# Fitting an antibody Fv to ribosomal protein eL31

The surface covered by the binder consisted of β-strands and the loops at both ends of the target chain. Acidic and basic side chains lay close together on it, interspersed with alanines and phenylalanines. The target was the large ribosomal subunit protein eL31 of Haloarcula marismortui, and the binder was an antibody Fv.

Target sequence: SASDFEERVVTIPLRDARAEPNHKRADKAMILIREHLAKHFSVDEDAVRLDPSINEAAWARGRANTPSKIRVRAARFEEEGEAIVEAETAE

Starting design: VH: EVQLVQSGAEVKKPGESLKISCKGSGYNFTHYFSGWVRQMPGKGLEWMGMIRPSFGRARYSPSFQGQVTISADKSITTAYLQWSSLKASDTAMYYCARFPGDDEEEYDDPWGQGTLVTVSS VL: DIVMTQTPLSSPVTLGQPASISCRSSQSFLNEDDLRGISWLQQRPGQPPRLLIYKASTRESGVPDRFSGSGAGTDFTLKISRVEAEDVGVYYCMQFRKLPFTFGGGTKVEIK

Folding the sequences together gives this model.
């Protein structure tokens, strides 16, 4: 009865990743994405499953610049009694 | 334009396997849930389950868990519904549908034309 | 599972007169996020279902303004202000806010 389903396109700011050294920016971006989605959908961070397309988007611009934001399409649903979030690029 | 095109009608005997298809076009197939809905003759609609192709994991209504397999092939933008051993009670119309997102531009929820499956001896 | 109970099962209507279809859910849909999962579908004879109303009250593109949806909590209504011949068919409410997704039993609209 608490098995919610919700799908949203979420814009996630990534400006804080630019404060990191260049070799850590993509890792920080992935942390920010996971944190934002976990908060938005009220789940633990380890329940957020990110499609490779998100990592590729964050890393594709790393040599020139980490993007200031990323749009992701995310769905929250229950699996085996626990809520999970699956997300991929909305680009 | 967004379209879902299903495979043609099937006439089968009990015990046979079957895989029917739903090809999506006009949108980014991997980003949306593709769902399957059963309509038994003269009856209402029943949600069977869905898949988001990028993750490859299907989710099922409890009534259909273990009875069918839902899958997708991203390279040809096609979702599938599959039985390993058909029963006469599987006789029905089967629809695929794309489920709505909550993005304003994504509220077009197309349905396929349906695939009639007849299972009789 | 959320049970969606539709009434009436059949709605014979004189052309040009209104029709009203009720859908009651076994669980409450109170806020705007909950209502995003409430939809109405139309199935004309021999055709697949099509979306009429989403988010409980918003008409899909191309749906005539004689169709309107309303409701919150457990009670939802689809109204057709002036029934036309092309409106014959079966109407379903659907929720996709909680798994498993469920449909109402359907309401047949026909011309008498």
């Amino acid at each position: 009865s608490a098995s919610d389903f919700e799908e949203r396109v979420v814009t996630i700011p990534l400006r804080d990743a630019r404060a990191e050294p260049n070799h850590k920016r993509a890792d920080k971006a992935m942390i920010l994405i996971r944190e934002h989605l976990a908060k938005h959908f009220s789940v633990d961070e380890d329940a957020v499953r990110l499609d490779p397309s998100i990592n590729e988007a964050a890393w594709a611009r790393g040599r020139a610049n980490t993007p200031s934001k990323i749009r992701v399409r995310a769905a929250r649903f229950e699996e085996e009694g626990e809520a999970i979030v699956e997300a991929e690029t909305a680009e | 334009e967004v379209q879902l095109v299903q495979s043609g009608a099937e006439v089968k005997k009990p015990g046979e396997s079957l895989k029917i298809s739903c090809k999506g076009s006009g949108y980014n197939f991997t980003h949306y849930f593709s769902g399957w809905v059963r309509q038994m003759p003269g009856k209402g609609l029943e949600w069977m389950g869905m898949i988001r192709p990028s993750f490859g994991r299907a989710r099922y209504s409890p009534s259909f868990q273990g009875q069918v397999t839902i899958s997708a092939d991203k390279s040809i933008t096609t979702a599938y519904l599959q039985w390993s051993s058909l029963k006469a009670s599987d006789t029905a119309m089967y629809y695929c549908a794309r489920f709505p997102g909550d993005d304003e531009e994504e509220y077009d929820d197309p349905w396929g034309q349906g695939t009639l499956v007849t299972v009789s001896s | 599972d959320i049970v969606m109970t539709q009434t009436p099962l059949s709605s014979p209507v004189t052309l040009g007169q209104p029709a009203s279809i009720s859908c009651r859910s076994s669980q409450s849909f109170l806020n705007e996020d909950d209502l995003r999962g409430i939809s109405w579908l139309q199935q004309r004879p021999g055709q697949p279902p099509r979306l009429l109303i989403y988010k409980a009250s918003t008409r899909e593109s191309g749906v005539p303004d004689r169709f309107s949806g309303s409701g919150a909590g457990t009670d939802f209504t689809l109204k057709i202000s002036r029934v036309e011949a092309e409106d014959v068919g079966v109407y379903y409410c659907m929720q996709f806010r909680k798994l498993p997704f469920t449909f109402g039993g359907g309401t047949k609209v026909e011309i008498k």

All structures and outcomes were computed rather than measured, with each effect on binding reflecting how a structure prediction model rated the variant's interface. Binder residues carry the prefix H: for the heavy chain or L: for the light chain, and residues without a prefix belong to the target. Numbering is sequential along each chain and follows no antibody scheme.

In the starting model, CDR-H1 and CDR-H2 lay against the target's C-terminal strand and its neighbours, CDR-H3 presented acidic side chains to R8, R71 and R73, and CDR-L3 met the N-terminal loop. A script chose the changes and made each variant from the running best, initially the starting design.

## Variant 1: H:S54R + L:F96V

H:S54 in CDR-H2 formed a hydrogen bond with E88, while L:F96 in CDR-L3 only grazed F5. The predicted effect of replacing both was negative, and the starting design was retained. The variant could not be placed reliably on the target. Arginine may have been too long for a site where serine already reached E88, but the smaller side chain at L:96 could also have been responsible.

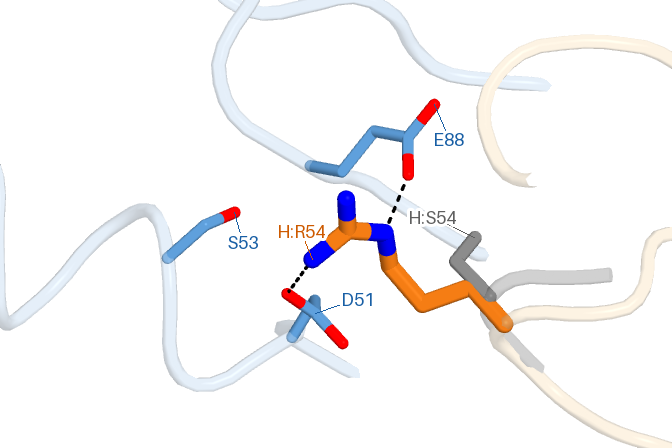
H:S54R is shown with the old side chain in gray, the new one in orange, and target residues D51, S53 and E88 in blue. Throughout, dashed lines are the polar contacts of just the one model drawn; the text follows the consensus of the predictions, so the two can differ.

## Variant 2: L:R36H

L:R36 in CDR-L1 held its positive charge close to that of R8. Histidine left predicted binding about the same and was not adopted. Removing a repulsion might have been expected to help, and no dependable structure emerged to explain why it did not.

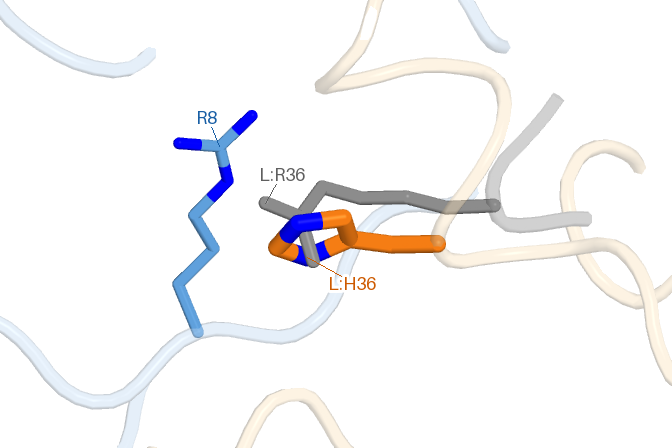
L:R36H is shown with target residue R8.

## Variant 3: H:Y32E + H:D102W

H:Y32 in CDR-H1 made marginal contact with R73. H:D102 in CDR-H3 packed against E7 and R8, hydrogen-bonded to their backbones and formed a salt bridge with R8, although it also lay near the acidic E6. Together the changes had a neutral predicted effect, and neither was kept.

H:E32 found no stable partner, while H:W102 lay against E7, R8 and V9. Elsewhere, H:H31 gained a hydrogen bond to E88, and H:R57 exchanged its closeness to R49 for contact with E79. The new interactions may have offset the lost polar ones.

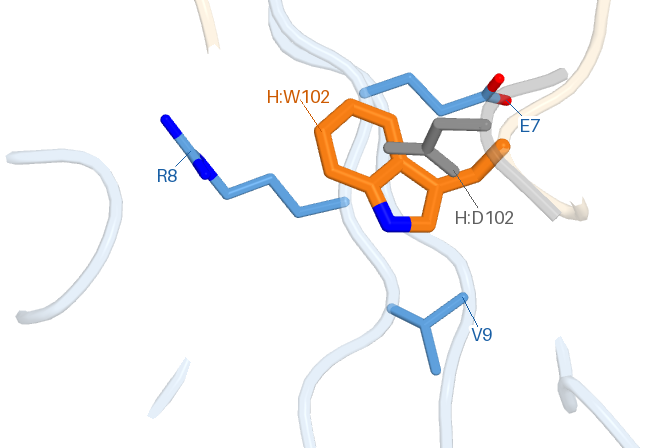
H:D102W is shown with target residues E7, R8 and V9, with the old binder laid onto the new pose.

## Variant 4: L:K98H

L:K98 in CDR-L3 rested against D4 and formed a salt bridge with it. Predicted binding hardly moved with histidine, so lysine stayed. The new ring only brushed A2, S3 and D4, but CDR-H3 gained packing against V9, as did L:D33 against R8. The salt bridge was apparently either dispensable or compensated for.

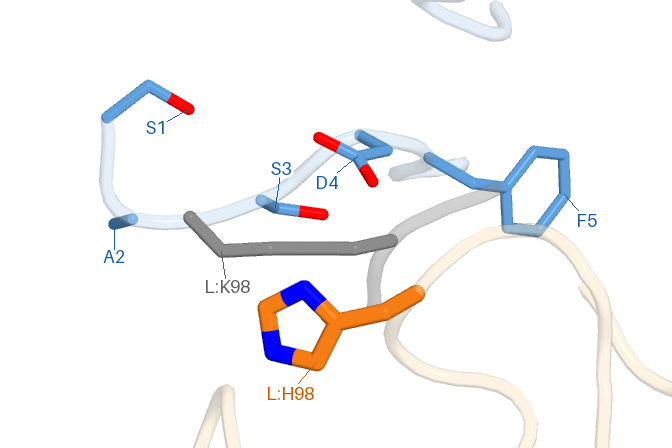
L:K98H is shown with target residues S1 through F5.

## Variant 5: H:H31N + H:R52W

H:H31 in CDR-H1 touched E88 and A90 and hydrogen-bonded to the backbone of T89. H:R52 in CDR-H2 formed a salt bridge with E7 and a hydrogen bond to the backbone of E86. The pair of changes was predicted to improve binding slightly, and this variant became the running best.

H:N31 preserved the bond to T89 and added one to E88. H:W52 spread across R73, A74, A75, F77, E86 and E88, also hydrogen-bonding to E88. Alanines leave room for a broad ring, and the aliphatic stems of arginine and glutamate can pack against it, so the indole plausibly suited this patch. The variant did not, however, separate the two changes.

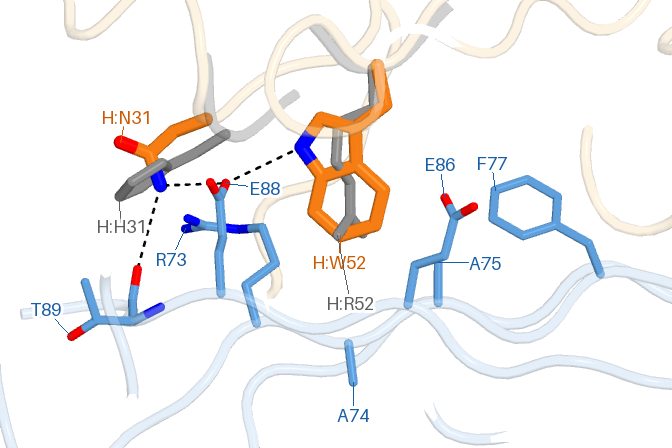
H:R52W and H:H31N are shown with target residues R73, A74, A75, F77, E86, E88 and T89.

## Variant 6: H:W52R + L:R36S

H:W52, covering the patch around A74 and A75, reverted to arginine, while L:R36, now packed against R8, became serine. This combination was predicted to impair binding and was discarded. Its placement was too uncertain for contacts to be assigned. Loss of the indole's packing was a plausible cause, though the serine could have contributed.

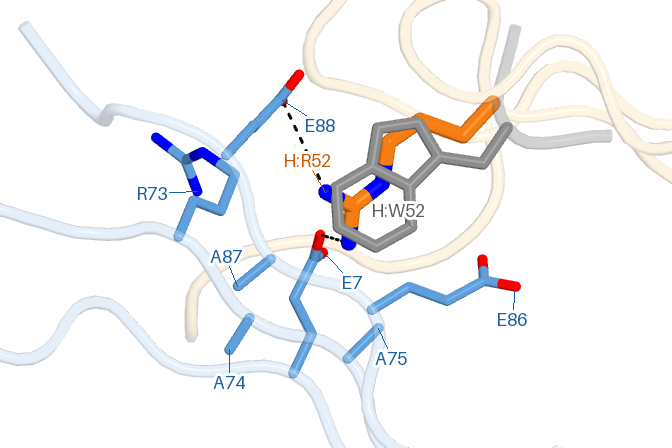
H:W52R is shown with target residues E7, R73 through A75, and E86 through E88.

## Variant 7: L:D33T + L:R36S

In CDR-L1, L:D33 formed a salt bridge with R8 but sat near the like-charged E6, and L:R36 lay against R8. The predicted effect was neutral, leaving the running best in place.

Neither new side chain held a steady target contact, although H:F55 gained packing against L50 and L:D1 a backbone hydrogen bond to S1. Removing attraction and repulsion together may have balanced out. The tolerance of L:R36S here also pointed toward H:W52R as the costlier change in variant 6.

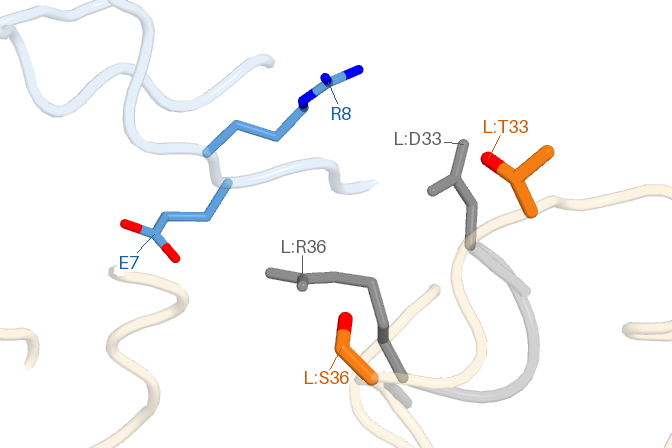
L:R36S and L:D33T are shown with target residues E7 and R8.

## Variant 8: H:W52A + H:S54T

H:W52 and H:S54 both hydrogen-bonded to E88, and the tryptophan also covered the adjoining strand surface. Changing them had a strongly negative predicted effect, and both were retained. The model gave no trustworthy arrangement of the complex. Alanine's methyl group probably could not replace the ring's packing, while the effect of threonine remained unresolved.

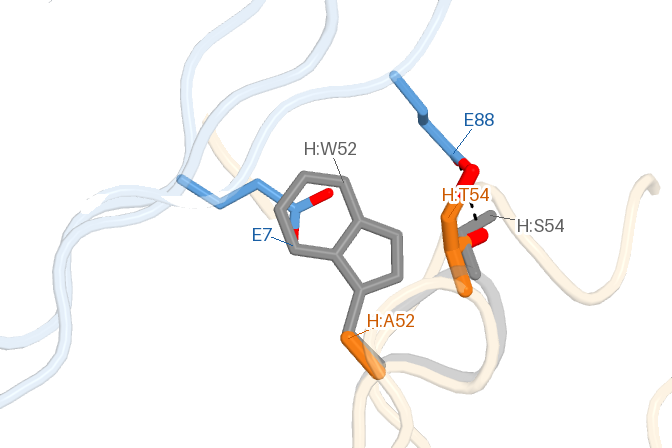
H:W52A and H:S54T are shown with target residues E7 and E88, with the old binder laid onto the new pose.

## Variant 9: H:W52V

Here H:W52, with its contacts from R73 to E88, was changed alone. Valine was predicted to impair binding severely and was rejected. Although the new contacts could not be established, the result suggested that hydrophobicity was insufficient by itself: a short, branched side chain offers neither the flat face nor the hydrogen-bond donor of an indole.

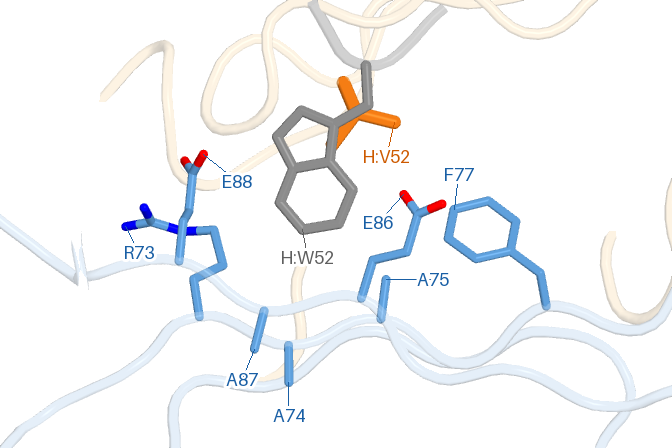
H:W52V is shown with target residues R73 through A75, F77, and E86 through E88.

## Variant 10: H:W52N + H:E104W

These changes removed tryptophan from the patch around A74 and A75 and introduced one at H:E104, a CDR-H3 residue without a persistent target contact. Predicted binding fell sharply, and the running best stood. No well-defined binding mode was found. Asparagine can donate a hydrogen bond but covers little surface, and a tryptophan elsewhere apparently did not make up the difference.

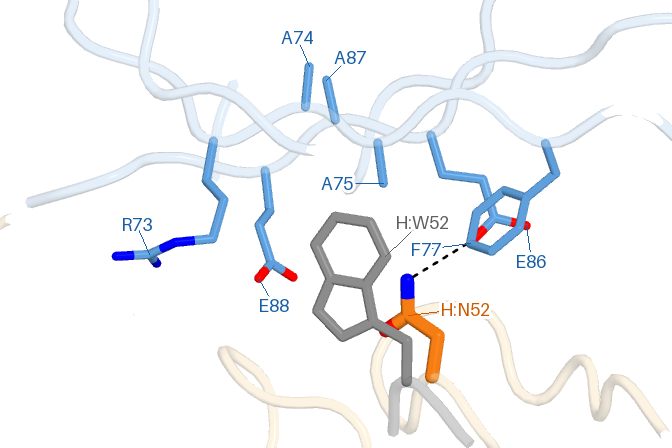
H:W52N is shown with target residues R73 through A75, F77, and E86 through E88.

## Variant 11: H:F55Y + L:D33Q

H:F55 in CDR-H2 nestled against R49, D51, E86 and A87, while L:D33 paired with R8 close to E6. The predicted effect was negative, so neither change went forward.

H:Y55 hydrogen-bonded to the backbones of R49, D51 and A87 but kept packing only with E86. L:Q33 touched E6 and hydrogen-bonded to R8, and H:Y32 gained a hydrogen bond to R73. A buried hydroxyl must give up its water, so the tyrosine's bonds may not have repaid the lost packing. A cost from glutamine could not be excluded.

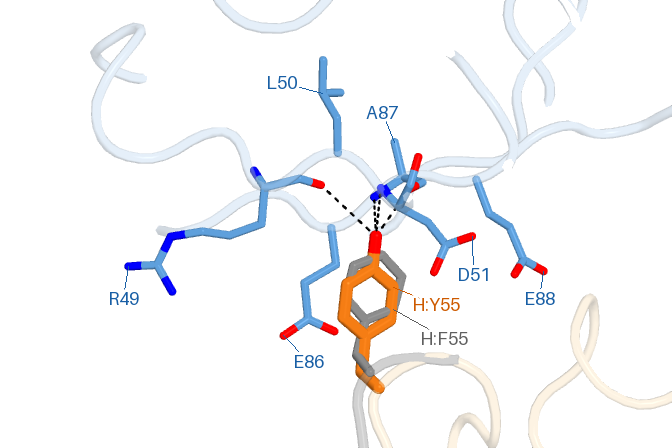
H:F55Y is shown with target residues R49 through D51 and E86 through E88.

## Variant 12: H:W52R + H:E104D

Arginine again replaced H:W52 over the alanine patch, this time alongside a shortening of H:E104, which had no regular partner. The variant was predicted to impair binding and was set aside.

H:R52 formed salt bridges with E7 and E88 but packed beside the positive R73. H:D104 paired with R71 and H:R57 with E86, whereas H:F55 lost contact with R49 and D51, and L:L99 lost its backbone bond to S3. The added charge pairs seemed a poor exchange for close fit, perhaps because exposed salt bridges compete with water.

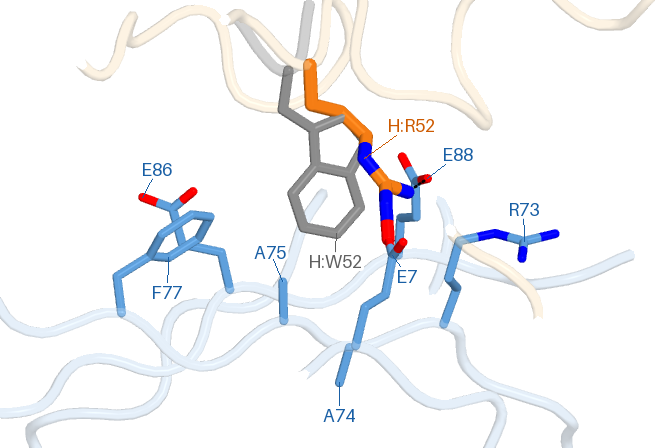
H:W52R is shown with target residues E7, R73 through A75, F77, E86 and E88.

## Variant 13: L:D33N

The carboxylate of L:D33 faced both an attractive neighbour, R8, and a repulsive one, E6. Converting it to an amide had a slightly positive predicted effect, and the change joined H:H31N + H:R52W in the running best.

L:N33 hydrogen-bonded to both E6 and R8, probably relieving the repulsion while preserving aspartate's shape. Threonine and glutamine had also removed the charge, without a gain, but they differed in reach and had each been accompanied by another change.

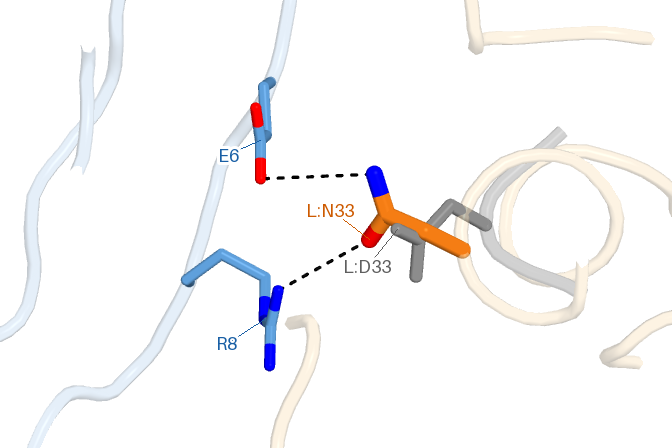
L:D33N is shown with target residues E6 and R8.

## Variant 14: H:M50V + L:R97Y

Both original residues engaged F5: H:M50 in CDR-H2 packed against it, and L:R97 in CDR-L3 hydrogen-bonded to its backbone. A large loss of binding was predicted, and the changes were dropped. The modelled complex was too uncertain to interpret. The hold on F5 may have been disrupted, through either change or both.

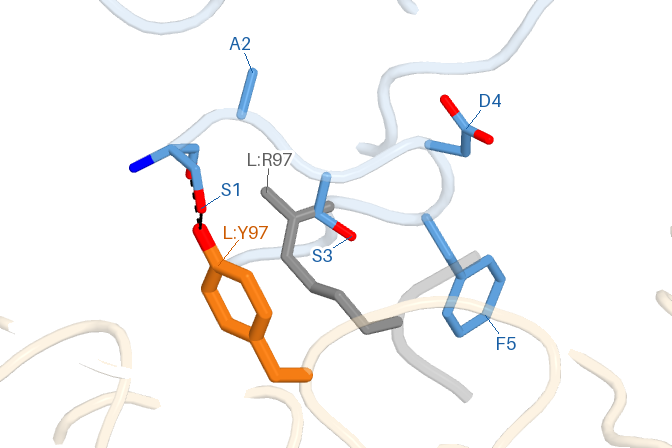
L:R97Y is shown with target residues S1 through F5.

## Variant 15: H:W52M

Methionine offered a long, flexible substitute for H:W52, which covered the alanine patch and bonded to E88. Its predicted effect was strongly negative, so tryptophan remained. No reliable contacts could be read from the model. Taken with valine, this single change suggested that the site needed the indole's breadth, its hydrogen bond, or both.

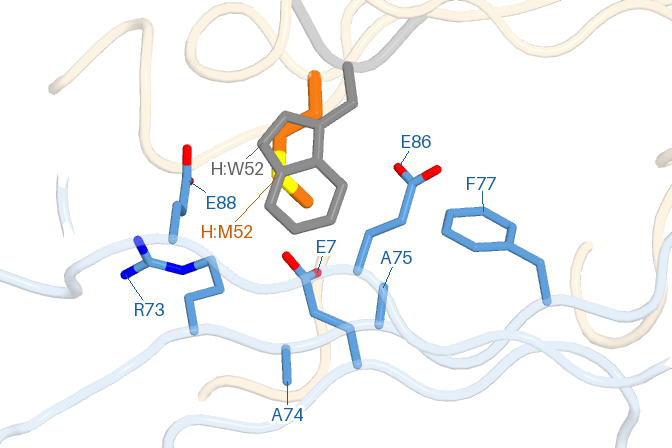
H:W52M is shown with target residues E7, R73 through A75, F77, E86 and E88.

## Variant 16: H:N31H + H:G101F

In the running best, H:N31 now hydrogen-bonded through its backbone to R73, and H:G101 in CDR-H3 scarcely reached E7. Restoring histidine and introducing phenylalanine was predicted to improve binding, and both changes were carried forward.

H:H31 kept the backbone bond and added packing against R73. H:F101 contacted E7, R8, V9, R73 and A74, and H:D103 gained a salt bridge with R73. The phenyl ring probably filled space that glycine had left empty, although its contribution was not isolated from that of histidine.

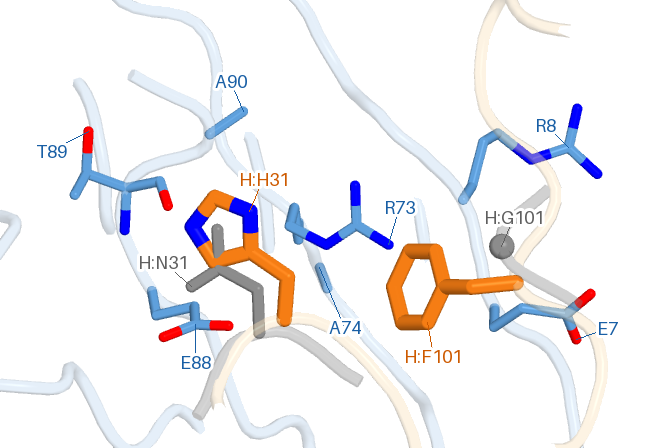
H:N31H and H:G101F are shown with target residues E7, R8, R73, A74, and E88 through A90.

## Variant 17: H:D103E

H:D103, the CDR-H3 salt-bridge partner of R73, was lengthened by a methylene group. Predicted binding was essentially unchanged, and aspartate was kept.

H:E103 paired with R8 instead and touched V9, while H:D102 also gained a salt bridge with R8. Meanwhile, H:F101 lost contact with V9 and A74, and L:K98 lost its salt bridge with D4. The gains and losses appeared to cancel.

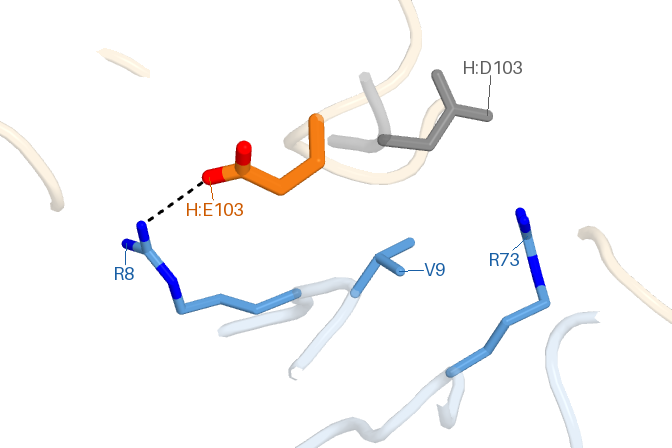
H:D103E is shown with target residues R8, V9 and R73.

## Variant 18: H:F55K + L:N33W

H:F55 lay against R49, D51, E86 and A87, whereas L:N33 by now only skimmed E6. These changes were predicted to impair binding greatly and were not retained. Without a credible pose, the cause remained open. Lysine may have sacrificed aromatic packing and brought a positive charge near R49, or tryptophan may have crowded CDR-L1.

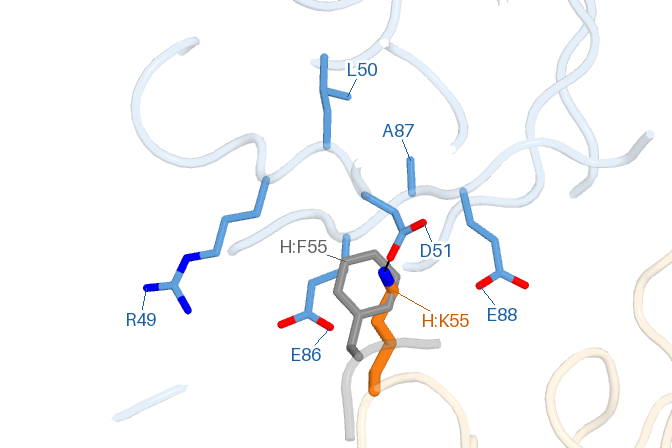
H:F55K is shown with target residues R49 through D51 and E86 through E88.

## Variant 19: H:W52R + H:S54T

H:W52 still covered the patch around A74 and A75 and, like H:S54, hydrogen-bonded to E88. The predicted effect of changing both was strongly negative, and the running best was unchanged.

H:R52 formed a salt bridge with E88 and bonded to the backbones of R73 and E86. H:T54 kept the hydrogen bond to E88 and packed against it and D51. Despite some new packing by CDR-H1, H:F101 lost contact with R8, V9 and A74, suggesting that changes in CDR-H2 could unsettle the fit of CDR-H3.

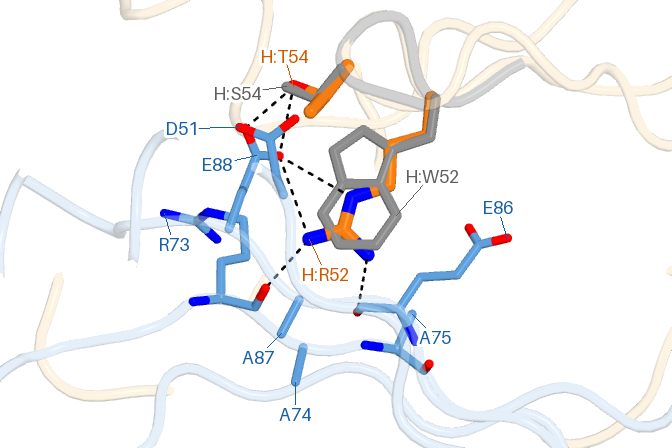
H:W52R and H:S54T are shown with target residues D51, R73 through A75, and E86 through E88.

## The final design: H:R52W + H:G101F + L:D33N

Variant 16 was the best overall, with H:31 back at its original histidine. Its predicted binding was far better than that of the starting design, and its interface was modelled with moderate confidence.

Final design: VH: EVQLVQSGAEVKKPGESLKISCKGSGYNFTHYFSGWVRQMPGKGLEWMGMIWPSFGRARYSPSFQGQVTISADKSITTAYLQWSSLKASDTAMYYCARFPFDDEEEYDDPWGQGTLVTVSS VL: DIVMTQTPLSSPVTLGQPASISCRSSQSFLNENDLRGISWLQQRPGQPPRLLIYKASTRESGVPDRFSGSGAGTDFTLKISRVEAEDVGVYYCMQFRKLPFTFGGGTKVEIK

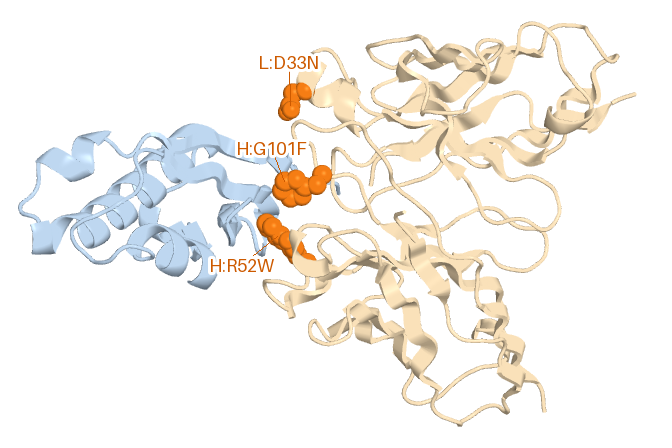
The whole final complex is shown with the target in pale blue, the binder in pale orange, and the side chains that differ from the start as orange spheres.

## What this target wants from a binder

The predictions favored aromatic side chains laid across the target's strands, despite the many charges there. The clearest preference was for tryptophan at H:52, covering the patch around A74 and A75 and hydrogen-bonding to E88. Phenylalanines at H:55, against R49, D51, E86 and A87, and at H:101, between E7 through V9 and R73, extended this packing, although their support came only from paired changes.

Around that core, the favored design used small polar residues: serine at H:54 for E88 and, with a slight advantage, asparagine at L:33 near E6. H:H31 and the acidic H:D103 engaged R73, while H:R57 and H:R59 paired with E79. H:F33, H:M50, L:L99 and L:F101 gave F5 a hydrophobic setting, and CDR-L3 hydrogen-bonded along the N-terminal backbone. Charged positions such as L:36, L:98 and H:103 tolerated the single changes tried.

The predictions argued against smaller or non-aromatic residues at H:52 and, less certainly, against polar groups at H:55 or disturbance around F5. Additional salt bridges and hydrogen bonds did not improve predicted binding when they came at the expense of aromatic packing.